# Recognition of a DUF86 domain-containing protein by a minibinder

A methionine lies among leucines and isoleucines, with acidic side chains close by, at a largely helical site on a bacterial DUF86 domain-containing protein. An 81-residue minibinder approaches it with two helices and their connecting loop.

Target sequence: MTRAVPLLLGELLEATDLIAQYTAELNFDDFAANIEKQDAVVRRLAVIGEAVKGLPEPFRAQYPEVPWRSIAGARDILVHEYFRVDLELAWEMVQTELPELARQVRRIMTAEGLASGGAL

Starting binder: MSEEVREEIFEVLRELIRAEAALRKKLGLGFAGWPERLIRMRELYRRLLELAEAGDLEGFERLKEEVRRAARAARRRAAAR

Folding the sequences together gives this model.
Amino acid sequence: MTRAVPLLLGELLEATDLIAQYTAELNFDDFAANIEKQDAVVRRLAVIGEAVKGLPEPFRAQYPEVPWRSIAGARDILVHEYFRVDLELAWEMVQTELPELARQVRRIMTAEGLASGGAL
Amino acid sequence: MSEEVREEIFEVLRELIRAEAALRKKLGLGFAGWPERLIRMRELYRRLLELAEAGDLEGFERLKEEVRRAARAARRRAAAR
Repeated sequence: MTRAVPLLLGELLEATDLIAQYTAELNFDDFAANIEKQDAVVRRLAVIGEAVKGLPEPFRAQYPEVPWRSIAGARDILVHEYFRVDLELAWEMVQTELPELARQVRRIMTAEGLASGGAL
Repeated sequence: MSEEVREEIFEVLRELIRAEAALRKKLGLGFAGWPERLIRMRELYRRLLELAEAGDLEGFERLKEEVRRAARAARRRAAAR
């Protein structure tokens, strides 16, 4: 659809990879005790949300199985002061939902013919 | 507000969060409904805190039991098959 789509999907994947690196070898208690890791994760979640907001509506409509609105909205909710409840939900997202999102985006890139030329 | 009360509230909600996380993983839901979950958990926290601050011990215990019941139901569904 636009020239921006491959770049936005690449930025999304890079952010998921960075979050995985930031949280490697941590458990929730480690994460909850480490404000630098919390800030880094939240910042990368914001990057993911902004990348999704940048995707054209027609492109998102082609892949209705991806909950684009929920992904974009995660950034807006996570800008408040961190409560322990917020941290628990963020941790669940990092551990379970982000790997699934990365798989979905890689599948989309393959379907669009982008993966063969797309180094991140 | 007492730190012990806040911790009690968090532990009850953590139970529900983790039970729902297991069910959502089984169902493959990913990010679906994620902002609504955050809003709901924050609202439950606020409701429990308000009941405790008001000294409404009956309401506080009743809402905690509702949360625990929801967590048990989610765990049962996650464990099915």

All structures here are computed, and every verdict rests on prediction rather than on measured affinity. Each variant is built on and compared with the template, the best design so far, which is replaced only when a variant surpasses it. Mutations always belong to the binder.

## 1. Ala21Leu/Phe31Tyr/Ala32Phe

With Ala21Leu/Phe31Tyr/Ala32Phe, predicted binding deteriorates. In the template, loop residue Phe31 nestles among the target's Ile71, Met93, Glu97, Leu98 and Leu101. Ala21 meets target Glu92, and Ala32 grazes target Pro67 and Ser70. All three replacements add bulk and may crowd the interface, but the variant has no reliable placement to confirm this.

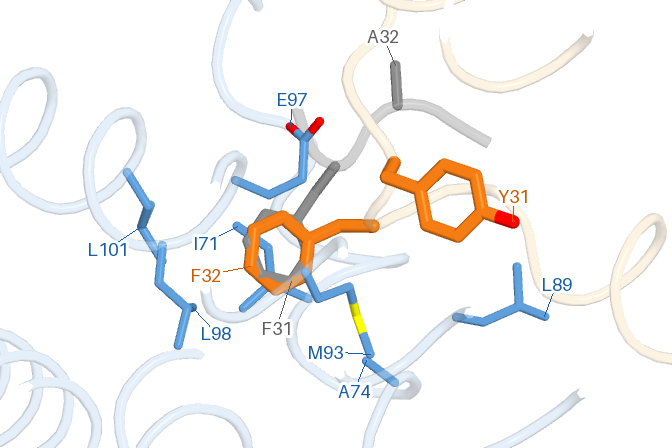
Phe31Tyr and Ala32Phe near target Ile71, Met93 and Leu101, with old side chains gray, new ones orange and target residues blue. Throughout, dashed lines are the polar contacts of just the one model drawn; the text follows the consensus of the predictions, so the two can differ.

## 2. Leu13Tyr/Tyr45Leu

In silico, the affinity of Leu13Tyr/Tyr45Leu declines. Leu13, in the first helix, only brushes target Val85, and Tyr45, in the second, has no lasting partner. These sparse contacts do not explain why docking becomes uncertain; altered packing within the binder is one possibility.

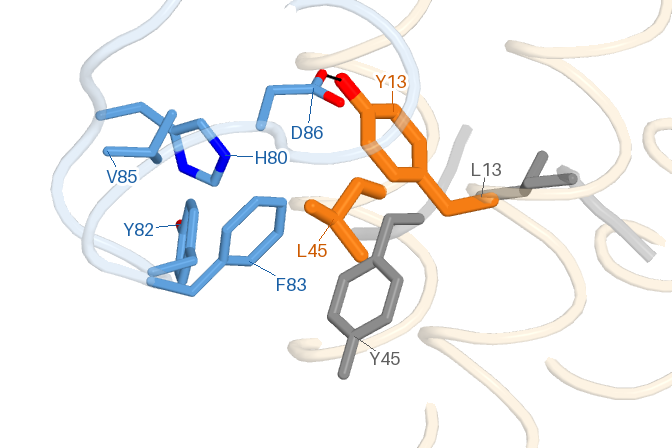
Leu13Tyr and Tyr45Leu with target Tyr82, Phe83 and Val85.

## 3. Phe10Arg/Phe31Tyr

Applied to the template, Phe10Arg/Phe31Tyr disfavors modelled binding. Phe10, in the first helix, rests against target Arg84 and Val85, so arginine brings like charges together. Tyr31 adds a hydroxyl to a ring with mostly nonpolar neighbors. The complex is poorly defined, and neither mutation can be singled out.

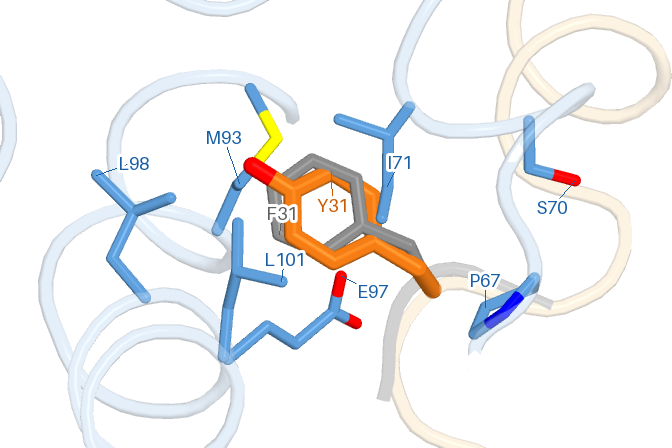
Phe31Tyr with target Ile71, Met93 and Leu98.

## 4. Phe10His/Ile17Met/Arg42Tyr

Phe10His/Ile17Met/Arg42Tyr has lower predicted affinity than the template. Arg42, in the second helix, forms a salt bridge with target Asp86 and a hydrogen bond to the backbone of target Ile77. Tyrosine cannot supply that charge. The other mutations alter Phe10's ring and Ile17's fit against target Glu88 and Leu89. No dependable arrangement emerges.

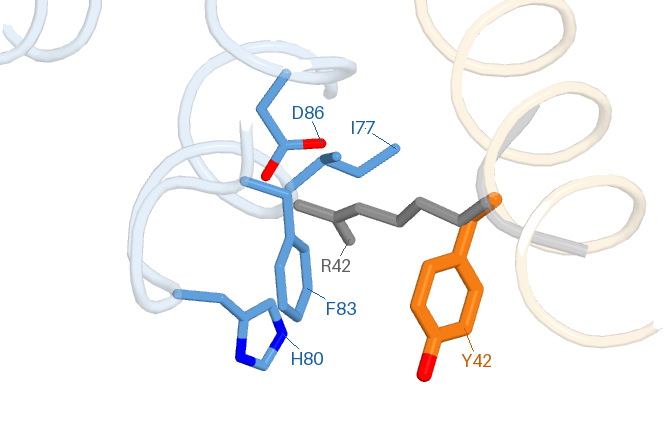
Arg42Tyr, laid onto the template's pose, with target Ile77 and Asp86.

## 5. Glu7Ala/Met41Glu/Arg42Met

When Glu7Ala/Met41Glu/Arg42Met is modelled, the complex is destabilized and its geometry left in doubt. The mutations remove the charges that pair Glu7 with target Arg84 and Arg42 with target Asp86. They also put a carboxylate where Met41 touches target Val85 and Leu89, which is probably costly.

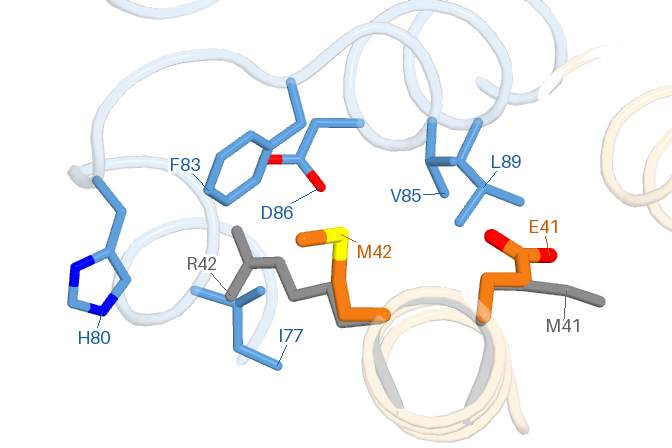
Arg42Met and Met41Glu, laid onto the template's pose, with target Val85, Asp86 and Leu89.

## 6. Arg37Lys/Leu49Arg

The predicted effect of Arg37Lys/Leu49Arg on binding is positive. Lys37, in the second helix, preserves the salt bridge to target Glu92, while position 49 still has no regular partner. The binder's Trp34 gains contact with target Glu92 and Glu97, including a hydrogen bond to the latter, although Leu38 leaves target Asp86 and Met41 leaves target Val85. The slimmer lysine may let the indole settle, but Arg49 could also help, given the acidic site. This variant becomes the template.

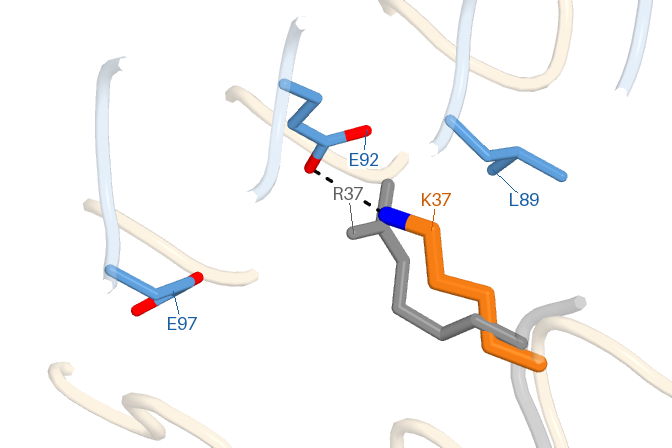
Arg37Lys with target Leu89, Glu92 and Glu97.

## 7. Phe10Arg/Ala70Arg

With Phe10Arg/Ala70Arg, predicted binding holds roughly steady. Arg10 still lies against target Arg84 despite their like charges, but contact with target Val85 disappears, as does Glu7's salt bridge. Binder position 70, in the third helix, stays clear of the target. Position 10 seems somewhat tolerant, although neither mutation is kept.

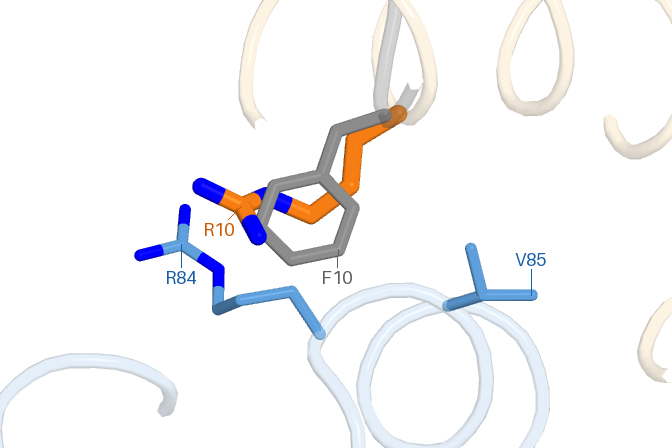
Phe10Arg with target Arg84 and Val85.

## 8. Phe31Leu/Arg42Glu

In silico, the affinity of Phe31Leu/Arg42Glu falls sharply, and the binder finds no convincing position. Leucine offers less surface than Phe31 to the cluster around target Met93. Glu42 reverses the charge facing target Asp86 and cannot donate arginine's hydrogen bond to the target backbone. Either could be responsible.

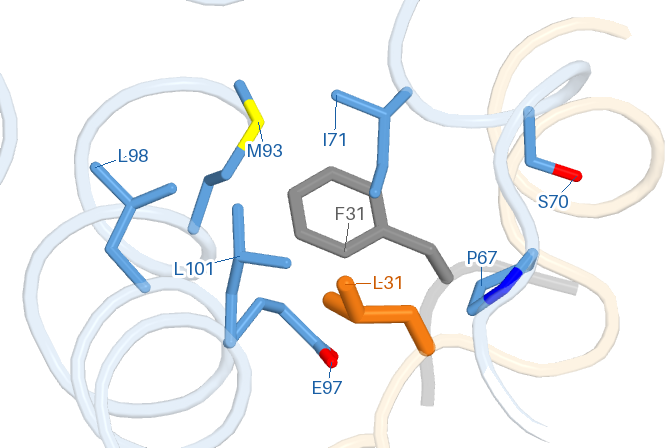
Phe31Leu with target Ile71, Met93 and Leu101.

## 9. Phe10Arg/Arg42Glu

Phe10Arg/Arg42Glu strongly disfavors binding in the model, leaving the docking unresolved. Because Arg10 is tolerated in variant 7, suspicion falls on Glu42. A carboxylate there would plausibly be repelled by target Asp86, which arginine attracts.

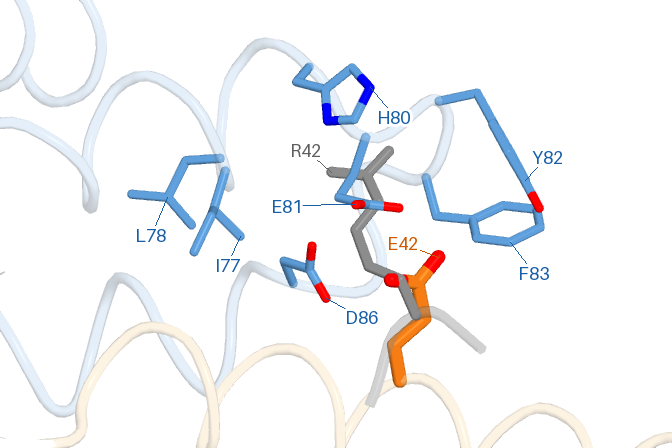
Arg42Glu with target Ile77, Glu81 and Asp86.

## 10. Phe31Tyr/Arg42Glu

Phe31Tyr/Arg42Glu has far lower predicted affinity than the template. The charge reversal opposite target Asp86 now accompanies an extra hydroxyl at the nonpolar patch around target Met93. With no trustworthy structure, the cost of the tyrosine cannot be separated from that of the glutamate.

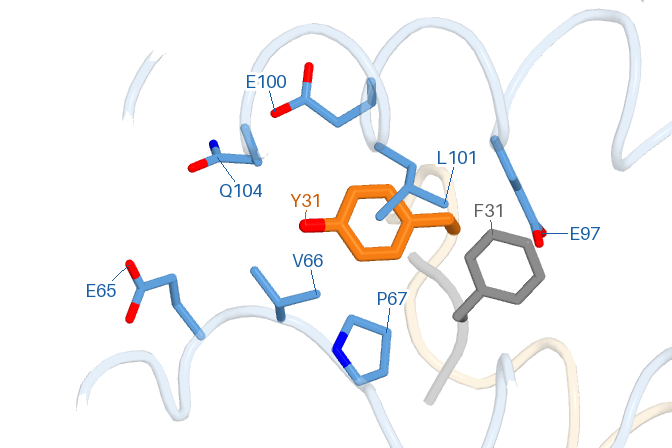
Phe31Tyr with target Pro67, Glu97 and Leu101.

## 11. Ala21Lys/Leu38Phe

When Ala21Lys/Leu38Phe is modelled, the complex is greatly destabilized. Leu38, in the second helix, fits among target Ala74, Ile77, Leu78 and Leu89, where a rigid ring may be too large. Lys21 could in principle pair with target Glu92, but needs more room than alanine. The uncertain placement leaves both ideas unconfirmed.

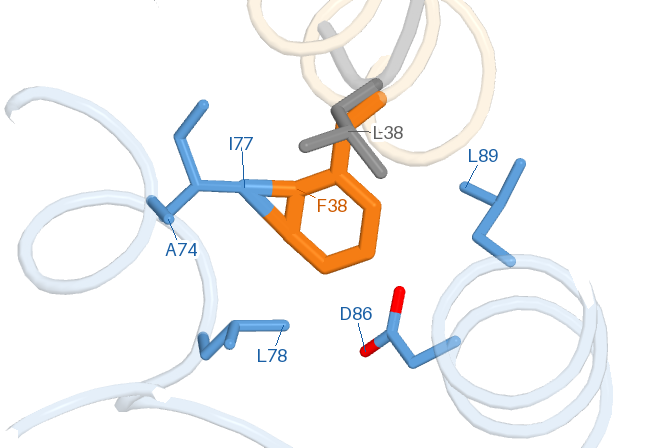
Leu38Phe with target Ala74, Ile77, Leu78 and Leu89.

## 12. Phe31Leu/Met41Leu

The computed effect of Phe31Leu/Met41Leu on binding is negative. Both mutations preserve hydrophobicity, yet no clear binding mode survives. Leu31 may underfill the space beside target Met93, and branched Leu41 may follow target Leu89 less well than flexible methionine. Shape appears to matter as well as polarity.

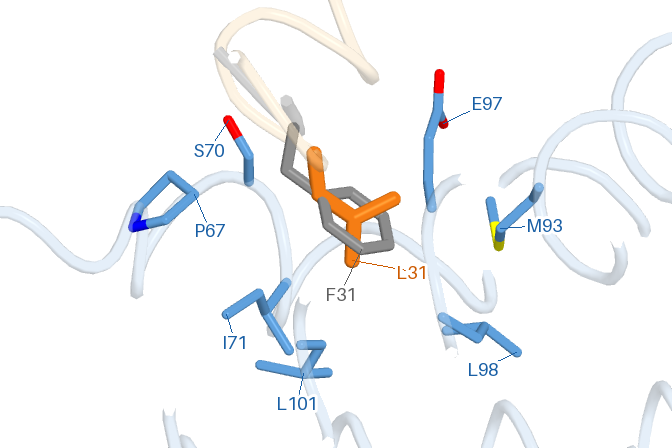
Phe31Leu with target Met93, Leu98 and Leu101.

## 13. Arg14Phe/Pro35Glu/Met41Lys

With Arg14Phe/Pro35Glu/Met41Lys, predicted binding deteriorates severely. Phe14 removes a positive charge beside target Glu88, though also one near target Arg84. Glu35 replaces a compact proline lying against target Ser70 and Gly73, and Lys41 brings charge to the contact with target Leu89. The model cannot place this variant reliably, so the blame remains undivided.

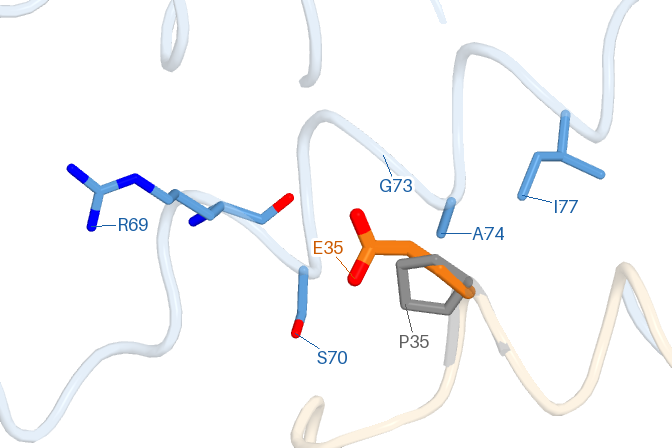
Pro35Glu, laid onto the template's pose, with target Ser70 and Gly73.

## 14. Phe31Arg/Lys37Arg/Leu38Phe

In silico, Phe31Arg/Lys37Arg/Leu38Phe loses much of its affinity, along with any well-defined orientation. Arg37 pairs with target Glu92 in the starting design, so it is the least likely culprit. A charge at the Met93 patch and a larger side chain beside target Leu78 are more plausible causes.

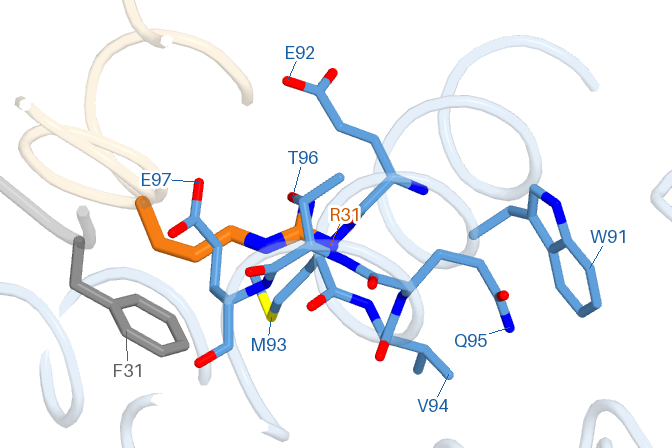
Phe31Arg, laid onto the template's pose, with target Glu92, Met93 and Glu97.

## 15. Met1Pro/Leu13Val/Tyr45Phe

Applied to the template, Met1Pro/Leu13Val/Tyr45Phe favors predicted binding. Position 1 stays off the interface, and Val13, like leucine, only skims target Val85. The ring at position 45 changes partners, from target Phe83 as tyrosine to Val85 as phenylalanine. Losing the hydroxyl may suit this nonpolar surface, but these small differences do not establish a cause. All three mutations enter the template.

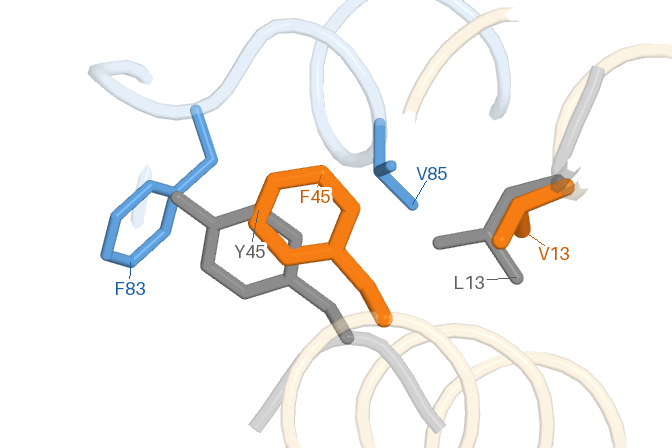
Tyr45Phe and Leu13Val with target Phe83 and Val85.

## 16. Arg14Lys/Ile17Phe/Ile39Leu

Arg14Lys/Ile17Phe/Ile39Leu has much lower modelled affinity, and its docking is ambiguous. Lys14 keeps the charge that pairs with target Glu88, though with different reach, and Leu39 reshapes a contact with target Ile77. The boldest mutation is Phe17, which may overfill isoleucine's place against target Glu88 and Leu89.

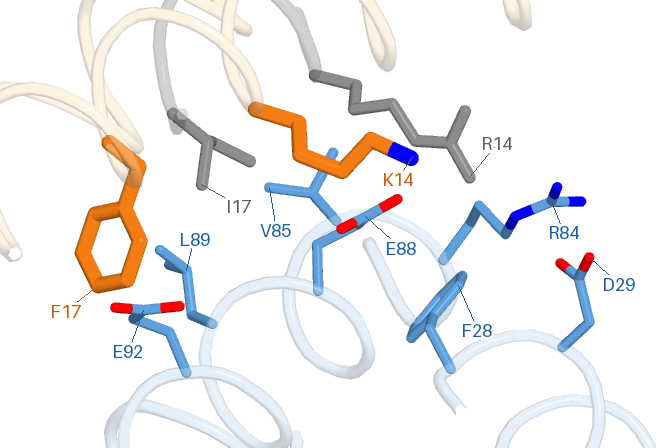
Arg14Lys and Ile17Phe with target Arg84, Glu88 and Leu89.

## 17. Phe10Arg/Phe31Leu

When Phe10Arg/Phe31Leu is modelled, the complex is heavily destabilized and lacks a credible geometry. In this template Phe10 also reaches target Phe28, and Phe31 reaches target Ala74. The earlier tolerance of Arg10 points toward the loss of the Phe31 ring, although that tolerance belongs to a different template.

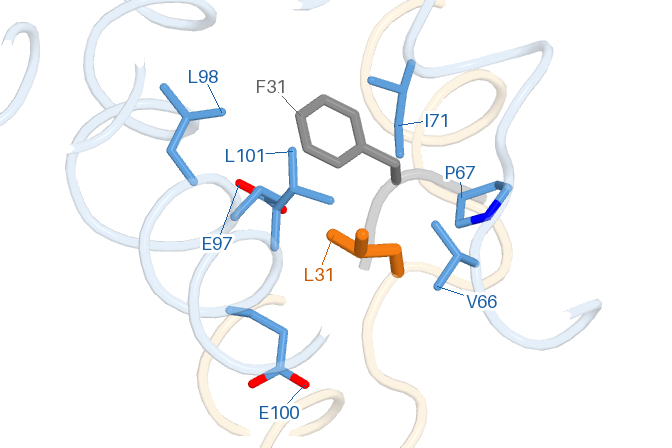
Phe31Leu with target Ile71, Leu98 and Leu101.

## 18. Pro1Met/Lys37Arg/Phe45Tyr

The predicted effect of Pro1Met/Lys37Arg/Phe45Tyr, which restores three starting residues, is negative. Met1 remains unengaged, and Tyr45 still touches target Val85. Arg37 keeps the bridge to target Glu92 but loses lysine's contact with target Leu89.

Nearby, Trp34 trades its Glu92 contact and Glu97 hydrogen bond for contact with target Ile77. Phe31 gains a backbone hydrogen bond to target Ser70, and Pro35 leaves target Gly73. The tryptophan's shift partly reverses variant 6, suggesting, without isolating the mutation, that lysine accommodates it better.

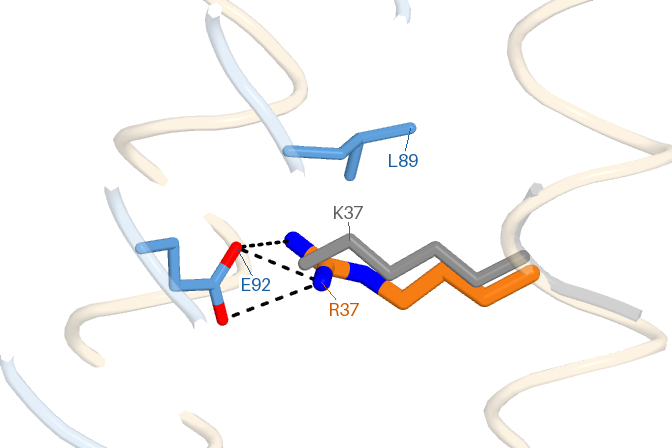
Lys37Arg with target Leu89 and Glu92.

## 19. Pro35Asp/Ile39Glu

With Pro35Asp/Ile39Glu, predicted binding improves greatly. Asp35, early in the second helix, stays against target Ser70 and adds a hydrogen bond that proline's side chain cannot make. Glu39 gives up isoleucine's contact with target Ile77.

Elsewhere, Arg24 forms a salt bridge with target Glu92, Lys25 meets target Thr96, and Arg42 hydrogen-bonds to the backbone of target Asp76. Trp34 loses its hydrogen bond to target Glu97, and Leu38 withdraws from target Ala74 and Ile77. The gain may therefore reflect a resettling of the whole binder, and cannot be assigned to either mutation alone. Both are retained.

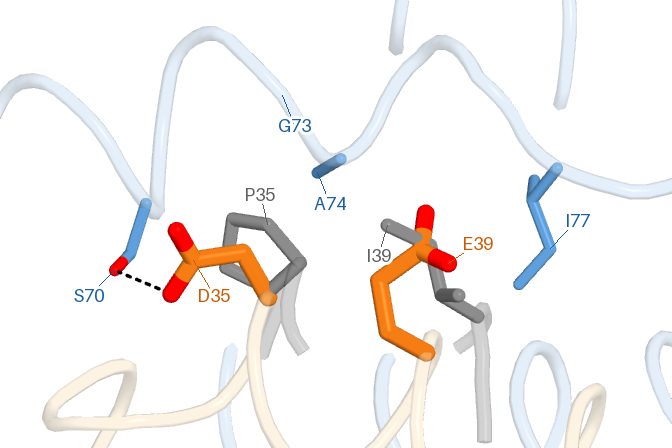
Pro35Asp and Ile39Glu with target Ser70, Gly73 and Ile77.

## What the target asks of a binder

Variant 19 is the best design overall, with a confidently modelled interface and predicted binding far better than at the start. It carries Met1Pro/Leu13Val/Pro35Asp/Arg37Lys/Ile39Glu/Tyr45Phe/Leu49Arg.

Final binder: PSEEVREEIFEVVRELIRAEAALRKKLGLGFAGWDEKLERMRELFRRLRELAEAGDLEGFERLKEEVRRAARAARRRAAAR

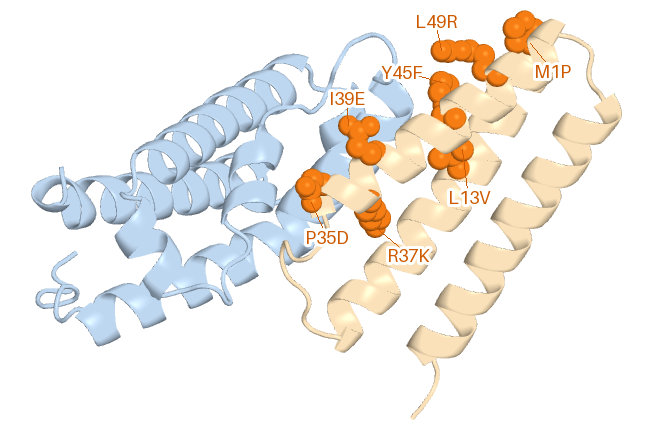
The final complex, with the target pale blue, the binder pale orange and side chains that differ from the start as orange spheres.

The predictions favor a nonpolar center with closely matched shapes. The binder's Phe31 occupies the patch formed by target Ile71, Ala74, Met93, Leu98 and Leu101. Trp34 lies against target Leu89 and Met93, Ile17 and Met41 also cover Leu89, and Phe45 meets target Tyr82 and Val85. Phe10, beside target Arg84, seems less exacting.

Around this center, the models favor positive side chains facing the target's acids: Arg14 and Arg18 at Glu88, Arg24 at Glu92 and Glu97, Lys37 at Glu92, Arg42 at Asp86, and Arg49 at Glu81. Binder acids have their places too, with Glu7 at target Arg84 and Asp35 at target Ser70.

The predictions argue most clearly against replacing Phe31 or Arg42, especially with an acid at position 42. They also discourage charge at position 41 and aromatic bulk at 17 or 38. Since every variant combines mutations, each of these preferences remains an inference.